The target is nucleoside diphosphate kinase from an unclassified virus.

Target sequence: MNQRTFALVKSGAVSRGSVPRILDIIRAGGLEIVREEAVVPLSLDVAKQLYCGKEDMPYWTILMVSVTGSSGVYAMVLEGPDAVKKWRAMMGASKCDGSPTWRDTIRGRFGGPGEADNAVHGSDSPEAAEREIELFFPCVKH

Starting nanobody binder, numbered sequentially along the chain: QVQLQESGGGLVQAGGSLRLSCAASGSNFIPLFMGWYRQAPGKQREFVAISINGETFYAGSVKGRFTISRDNAKNTVYLQMNSLEPEDTAVYYCNVFVRGELYWGQGTQVTVSA

Modelled complex:
């Protein structure tokens, strides 16, 4: 029942030195980090592929800005039971939702002002996870 | 600052049940997550179960036998362990994430005899 998901620390949180604390929280939540790599900087081409299908959305520029800062991004493959759903539960909502726990979510703790600086990305489905993992960690199955 | 009080461990025969509790005191805030890990002698600490913001997640080896629950009014997490097997023998550790900090309990011994 171990599932994999793609996780990314976005440029704003990387620039603030948040990666080590985020990794500690990921591990404390019961997910194993099985691949990890700093990408400095993330190319616009790879950013477009990460968010493929959202090019016409009004927030497209926000997405591109969020991951293309000069400090780069930190890419990871997380593994565990229900990893896609678990990581998204830890990430929290993109903006304060009034819940008593939002400020402890990864986004609530490590996001900056504005929606472009919401700390992290996570795959929204197992199918998206497979595609996103392959994008950042191309298959080199031994 | 936050203190964790684990209880409910002990010795039980295979097939039996135990209920662990872990109360987080010293904070007025509801933890984002509360969960359980375990460590058997000579092995690495492993994930057992966690409640994240009302959703529950289990290690494959305990799914269907263990049930995690929490009481937010008491900031307490419980682990109901049914159909215990000798391989469940370990020190069980509570963890809690609240106000940006990770807390670990001292552990409670669970021993399952054949």
């Amino acid at each position: 029942m171990n599932q994999r998901t793609f996780a990314l620390v976005k440029s704003g949180a990387v620039s603030r030195g948040s990666v080590p604390r985020i990794l500690d929280i990921i591990r404390a939540g019961g997910l194993e980090i099985v691949r990890e790599e700093a990408v400095v900087p993330l190319s616009l081409d790879v950013a477009k592929q990460l968010y493929c299908g959202k090019e016409d959305m009004p927030y497209w520029t926000i997405l591109m800005v969020s991951v293309t800062g000069s400090s780069g991004v930190y890419a990871m493959v997380l593994e565990g039971p229900d990893a896609v759903k678990k990581w998204r539960a830890m990430m929290g909502a993109s903006k304060c939702d009034g819940s008593p726990t939002w400020r402890d979510t990864i986004r609530g703790r490590f996001g900056g002002p504005g929606e472009a600086d919401n700390a992290v990305h996570g795959s929204d489905s197992p199918e998206a996870a497979e595609r996103e993992i392959e994008l950042f960690f191309p298959c080199v199955k031994h | 600052q936050v203190q964790l009080q684990e209880s409910g461990g002990g010795l039980v025969q295979a097939g039996g049940s135990l209920r662990l509790s872990c109360a987080a005191s010293g904070s007025n805030f509801i933890p984002l997550f509360m969960g359980w890990y375990r460590q058997a002698p000579g092995k690495q600490r492993e994930f057992v179960a966690i409640s994240i913001n009302g959703e529950t997640f289990y290690a494959g080896s305990v799914k269907g036998r263990f049930t995690i629950s929490r009481d937010n009014a008491k900031n307490t997490v419980y682990l109901q362990m049914n159909s215990l097997e000798p391989e469940d023998t370990a020190v069980y550790y509570c963890n809690v994430f609240v106000r940006g900090e990770l807390y670990w309990g001292q552990g409670t011994q669970v021993t399952v005899s054949a």

All structures are computed, and every statement about binding is a prediction drawn from a modeled interface, not a measurement.

The first variant carries F33N in CDR1, where the binder's Phe33 rests against target Ala28 and Gly29. The mutation is predicted to impair binding greatly. Asn33 makes no stable contact, and binder Tyr37 and Leu102 also lose some packing, although Leu32 gains target Thr101. A short polar side chain probably cannot cover these small target residues as the ring does.

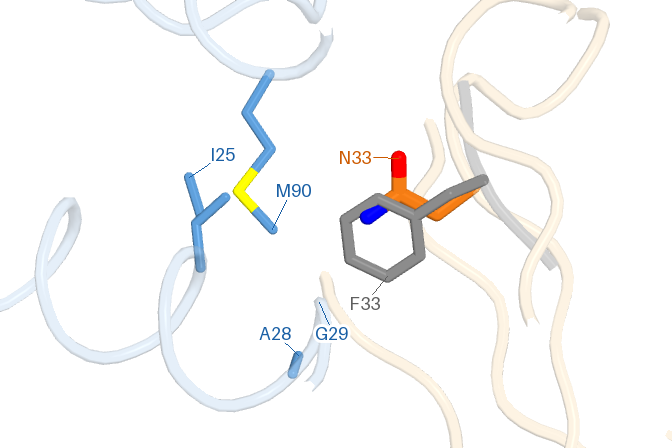
F33N near target Ile25, Ala28, Gly29 and Met90, with the old side chain in gray, the new one in orange and target residues in blue. Here and below, any dashes link polar atoms that lie close in one sampled model; the text follows the consensus of the predictions, so the two can differ.

G100R alters a CDR3 glycine whose backbone hydrogen-bonds to target Asp104. By the model, this variant is far less likely to bind than the parent. It has no reliable placement on the target, so contacts cannot explain the loss. The loop may need glycine's small size or backbone freedom.

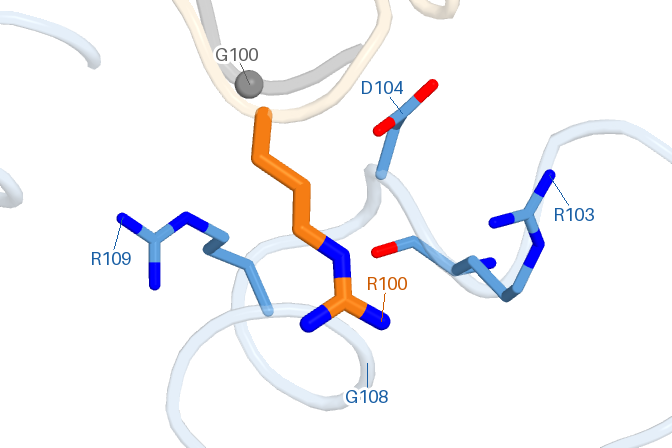
G100R beside target Arg103, Asp104, Gly108 and Arg109.

The next variant combines L32F with G54E. Binder Leu32 lies against target Asp104 and Thr105, while Gly54 in CDR2 has no consistent partner. The pair is predicted to improve binding and becomes the parent. Phe32 keeps both contacts and adds target Met90 and Thr101. Binder Phe33 gains target Ile25, whereas binder Ile52 gives up Lys86 and Met90. Since Glu54 stays unengaged, the broader ring is the likelier contributor, though neither mutation is tested alone.

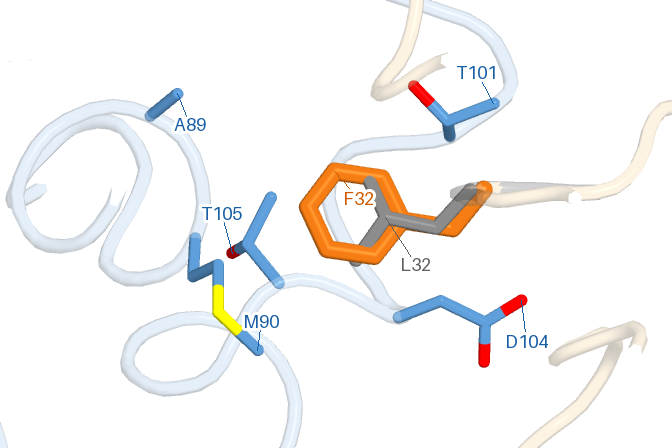
L32F among target Ala89, Met90, Thr101, Asp104 and Thr105.

F33V and V98R change binder Phe33, now covering target Ile25, Ala28 and Gly29, and binder Val98, which only grazes target Asp104. The model predicts severely impaired binding. No dependable complex emerges. Loss of the ring would fit the F33N result, but the arginine may also contribute.

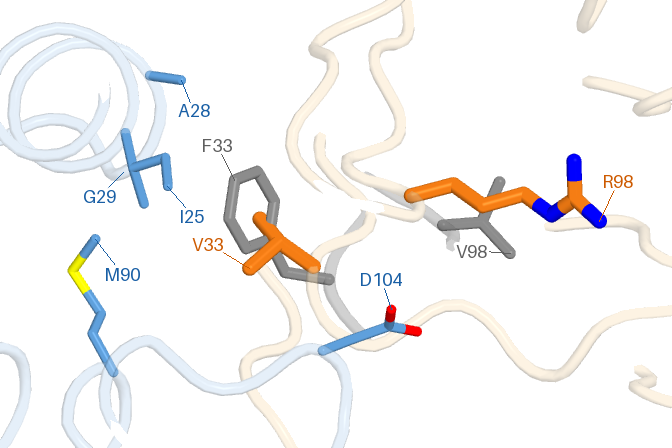
F33V and V98R with target Ile25, Ala28, Gly29, Met90 and Asp104.

F32Y and F33E alter adjacent binder rings, the first touching target Met90, Thr101, Asp104 and Thr105, the second Ile25, Ala28 and Gly29. This variant is much less likely to bind, by the model. Its position on the target is uncertain. Burying a carboxylate against a nonpolar patch is plausibly costly, but that effect cannot be separated from the added hydroxyl's.

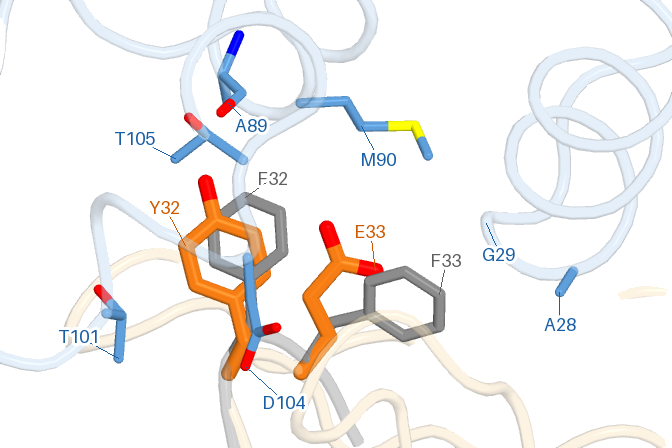
F32Y and F33E laid onto the parent's pose, near target Ala28, Gly29, Met90, Thr101 and Asp104.

I52V shortens a CDR2 side chain that contacts target Ala89. It is predicted to impair binding. Valine retains Ala89 and also reaches target Met90, so the contacts do not account for the decline.

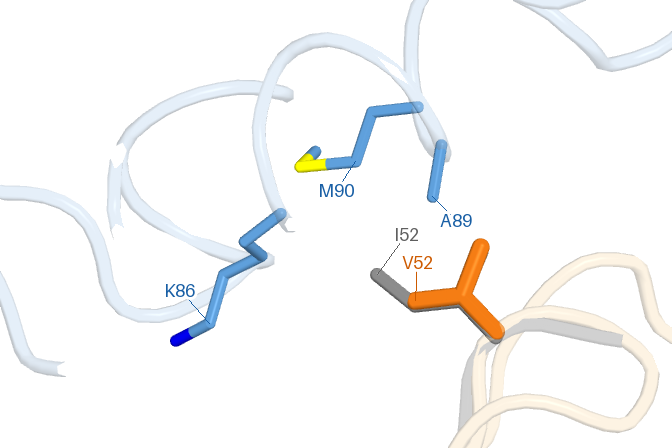
I52V beside target Lys86, Ala89 and Met90.

R99Q replaces a CDR3 arginine that hydrogen-bonds to target Asp104 through its backbone. The model finds the variant more likely to bind, and it becomes the parent. Gln99 keeps that bond, while binder Leu102 loses target Asp24. No new contact explains the gain, although removing a positive charge near target Arg109 might ease repulsion.

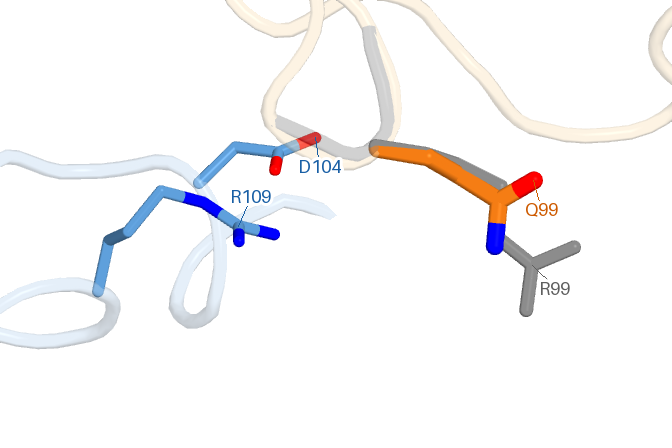
R99Q near target Asp104 and Arg109.

V98R now appears alone, at a binder position that just brushes target Asp104. Binding is predicted to be impaired. Arg98 is equally peripheral and forms no salt bridge with the aspartate. The contacts leave the loss unexplained, but a nearby opposite charge evidently does not guarantee pairing.

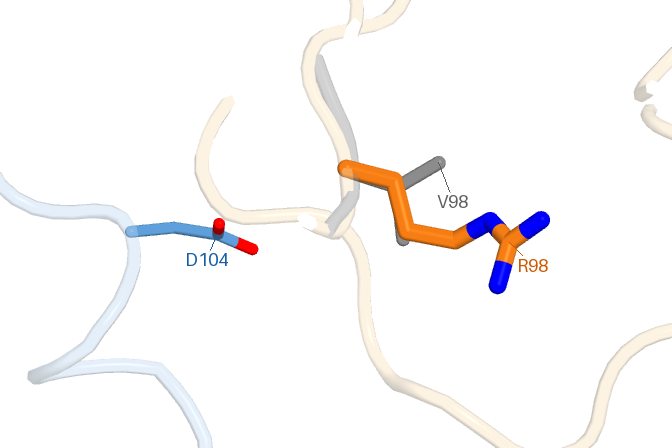
V98R next to target Asp104.

I50Q and L102V change the binder residues that meet target Gly29 and Ala28, respectively. Predicted binding is essentially unchanged, and the parent stays. Gln50 hydrogen-bonds to target Lys86 and the Gly29 backbone, and Val102 still touches Ala28. Binder Phe47 and Ile52 gain contacts, while Phe57 loses target Ala89. The new bonds may merely repay the cost of removing water from the amide, or the mutations may offset each other.

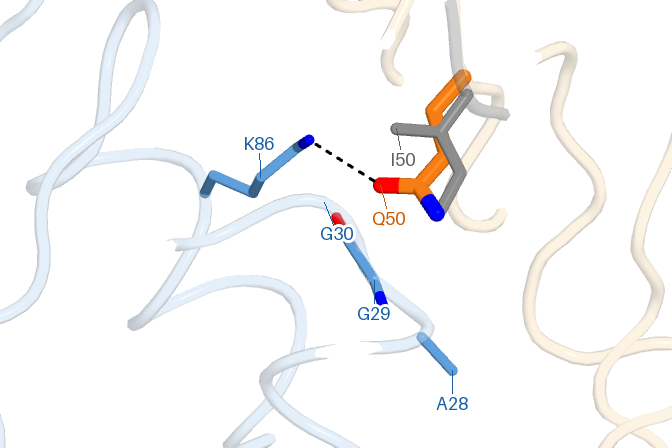
I50Q with target Ala28, Gly29, Gly30 and Lys86.

P31L comes together with F97M. Binder Pro31 hardly meets target Thr101, whereas Phe97 in CDR3 sits against target Ile25 and Asp104. The combination makes binding far less likely, by the model. Leu31 remains marginal, and Met97 keeps only Ile25. Binder Asn95 loses its hydrogen bond to target Ala28, and binder Phe33 and Tyr37 lose some packing. The ring may brace its neighbors, or the proline may hold CDR1 in shape.

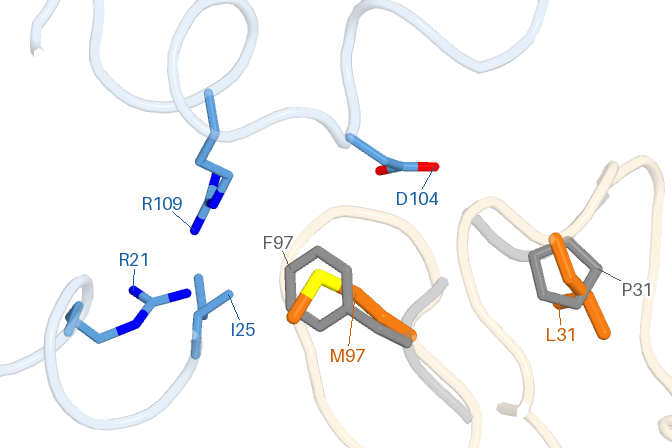
F97M and P31L with target Arg21, Ile25, Asp104 and Arg109.

E55Q and L102I modify binder Glu55, at the fringe of target Lys85 and Ala89, and binder Leu102, which contacts target Ala28. Together they are predicted to improve binding, and both are carried forward. Ile102 spans Asp24, Ile25 and Ala28 on a target helix, while Gln55 only skims Ala89. The branched isoleucine probably fits this helix better, although removing the charge at position 55 may also matter.

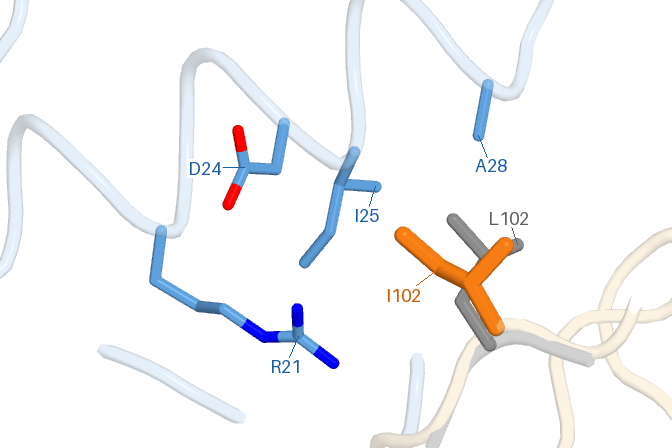
L102I against target Arg21, Asp24, Ile25 and Ala28.

In the F32M and N95R variant, one mutation replaces the binder ring facing target Met90, Thr101, Asp104 and Thr105, and the other an asparagine bonded to the target's Ala28 backbone. A large impairment of binding is predicted. Met32 loses Thr101, while Arg95 preserves the hydrogen bond. Binder Phe47 and Ile102 lose target Gly30 and Ile25, respectively, though binder Ile52 gains packing. Reduced coverage at 32 and crowding at 95 are both plausible causes.

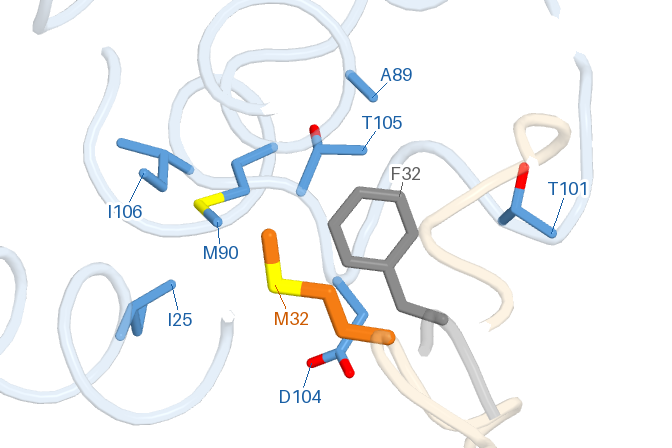
F32M among target Met90, Thr101, Asp104, Thr105 and their neighbors.

N95W and I102V exchange that same asparagine and the binder isoleucine lying along target Asp24, Ile25 and Ala28. By the model, the variant is much less likely to bind. Trp95 meets target Ala28 and Gly29 without the hydrogen bond, binder Phe33 loses both of those residues, and Val102 disengages. Because valine appeared in a tolerated pair earlier, displacement of Phe33 by the bulky tryptophan is the more probable explanation.

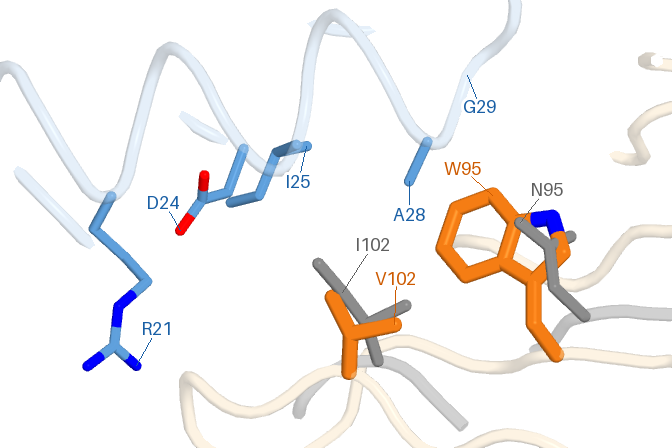
I102V and N95W near target Arg21, Asp24, Ile25, Ala28 and Gly29.

F32Y is next paired with I50K. In the parent, Phe32 bridges target Met90, Thr101, Asp104 and Thr105, and Ile50 touches target Gly29. The mutations are predicted to impair binding sharply. The model cannot place this variant with confidence. Both tyrosine variants fare poorly, but neither isolates the hydroxyl, and here the new lysine might be repelled by target Lys86.

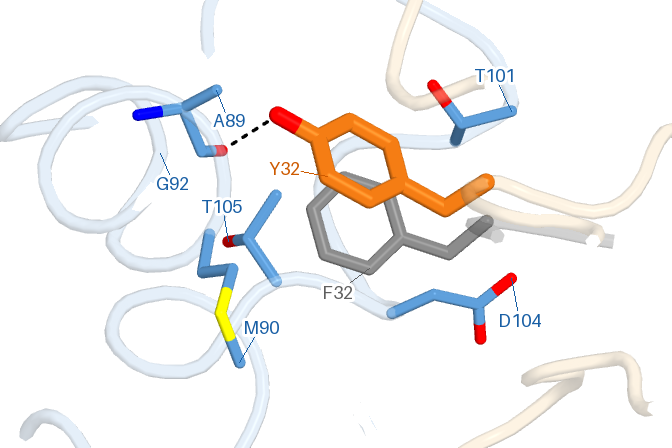
F32Y with target Ala89, Met90, Gly92, Thr101, Asp104 and Thr105.

I52L and I102F replace two binder isoleucines, one on target Ala89 and the other on Asp24, Ile25 and Ala28. Binding becomes far less likely, by the model. Leu52 adds target Met90, Phe102 adds target Arg21, and binder Lys63 forms a salt bridge with target Asp82. However, binder Ile30 and Phe33 lose packing, and Tyr37 loses its hydrogen bond to the target's Gly30 backbone. The new side chains may shift the binder enough to outweigh their extra contacts.

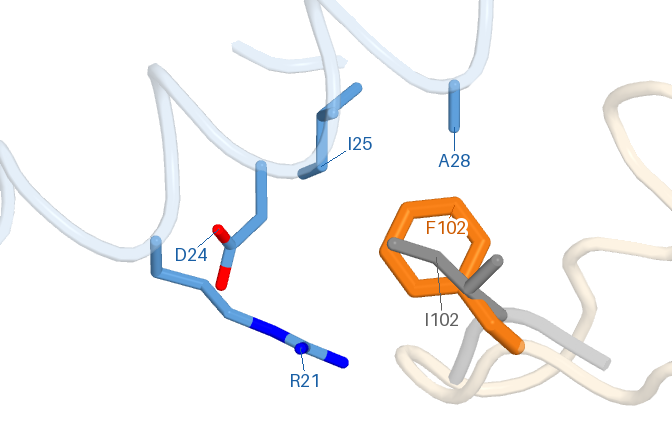
I102F beside target Arg21, Asp24, Ile25 and Ala28.

N53T and F57W both lie in CDR2, where Asn53 hydrogen-bonds to target Thr101 and Phe57 covers target Asp82, Lys85, Lys86 and Ala89. The model rates the variant about as likely to bind as the parent, which is retained. Thr53 loses the bond, Trp57 keeps only Lys86 and Ala89, and binder Ile52 regains Lys86. This part of the interface appears comparatively tolerant.

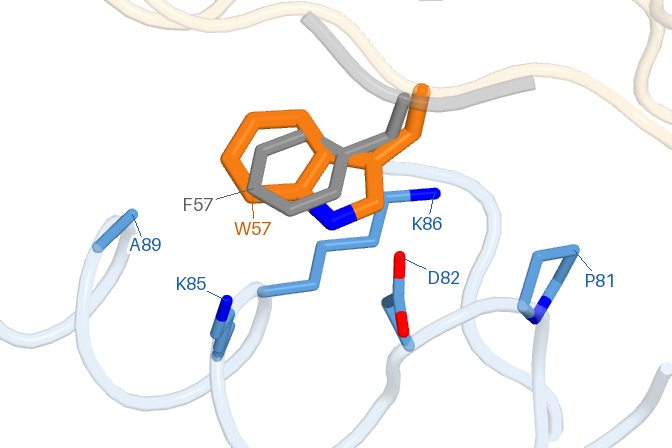
F57W near target Pro81, Asp82, Lys85, Lys86 and Ala89.

I52V and G100Q change binder Ile52, on target Ala89, and binder Gly100, whose backbone now bonds to target Arg21 and Asp104. The pair is predicted to impair binding strongly. Gln100 keeps both bonds and touches target Arg109, and Val52 adds Met90, but binder Phe33 loses target Ile25 and Asn53 loses its bond to target Thr101. I52V alone cost less in an earlier parent, which suggests, as does G100R, that a large side chain at 100 is unfavorable.

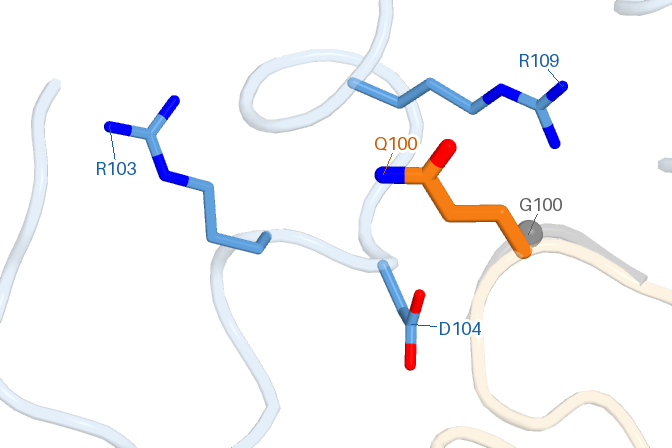
G100Q beside target Arg103, Asp104 and Arg109.

The best design carries L32F, G54E, E55Q, R99Q and L102I, and by the model it is far more likely to bind than the starting nanobody.

Final sequence: QVQLQESGGGLVQAGGSLRLSCAASGSNFIPFFMGWYRQAPGKQREFVAISINEQTFYAGSVKGRFTISRDNAKNTVYLQMNSLEPEDTAVYYCNVFVQGEIYWGQGTQVTVSA

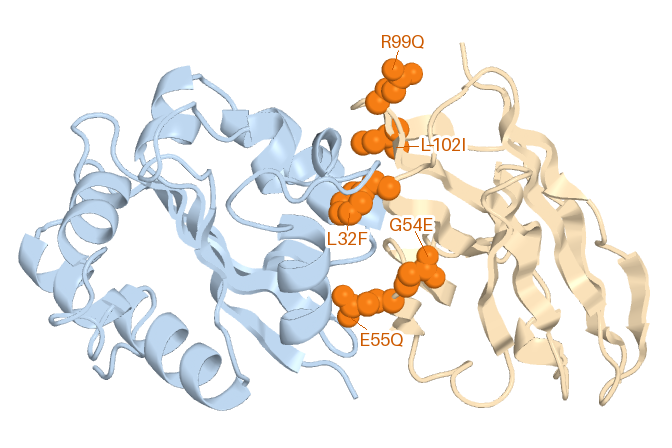
The final complex, with the target in pale blue, the binder in pale orange and side chains that differ from the start as orange spheres.

The predictions favor a binder that covers the target's Asp24 to Gly30 stretch with closely fitted hydrophobic side chains: phenylalanines at 33 and 97 and isoleucine at 102, supported by Phe47 and Ile50. Binder Tyr37 and the compact Asn95 hydrogen-bond to the backbone of that stretch. Phenylalanine is also favored at 32, where it links target Met90 with Thr101, Asp104 and Thr105. In CDR3, Gln99 and Gly100 engage target Asp104 through their backbones, and Glu101 forms a salt bridge with target Arg21. Along the target's Lys85 to Ala89 helix, the model prefers isoleucine at binder position 52 and accepts either tested aromatic ring at 57.

The predictions argue against removing the ring at binder position 33, placing arginine at 98 or adding a long side chain at 100. Paired mutations also caution, less directly, against bulk at 95 or 102 and against replacing Phe32 or Phe97. Added contacts bring no predicted benefit when the existing fit around target Ile25 to Gly30 is disturbed.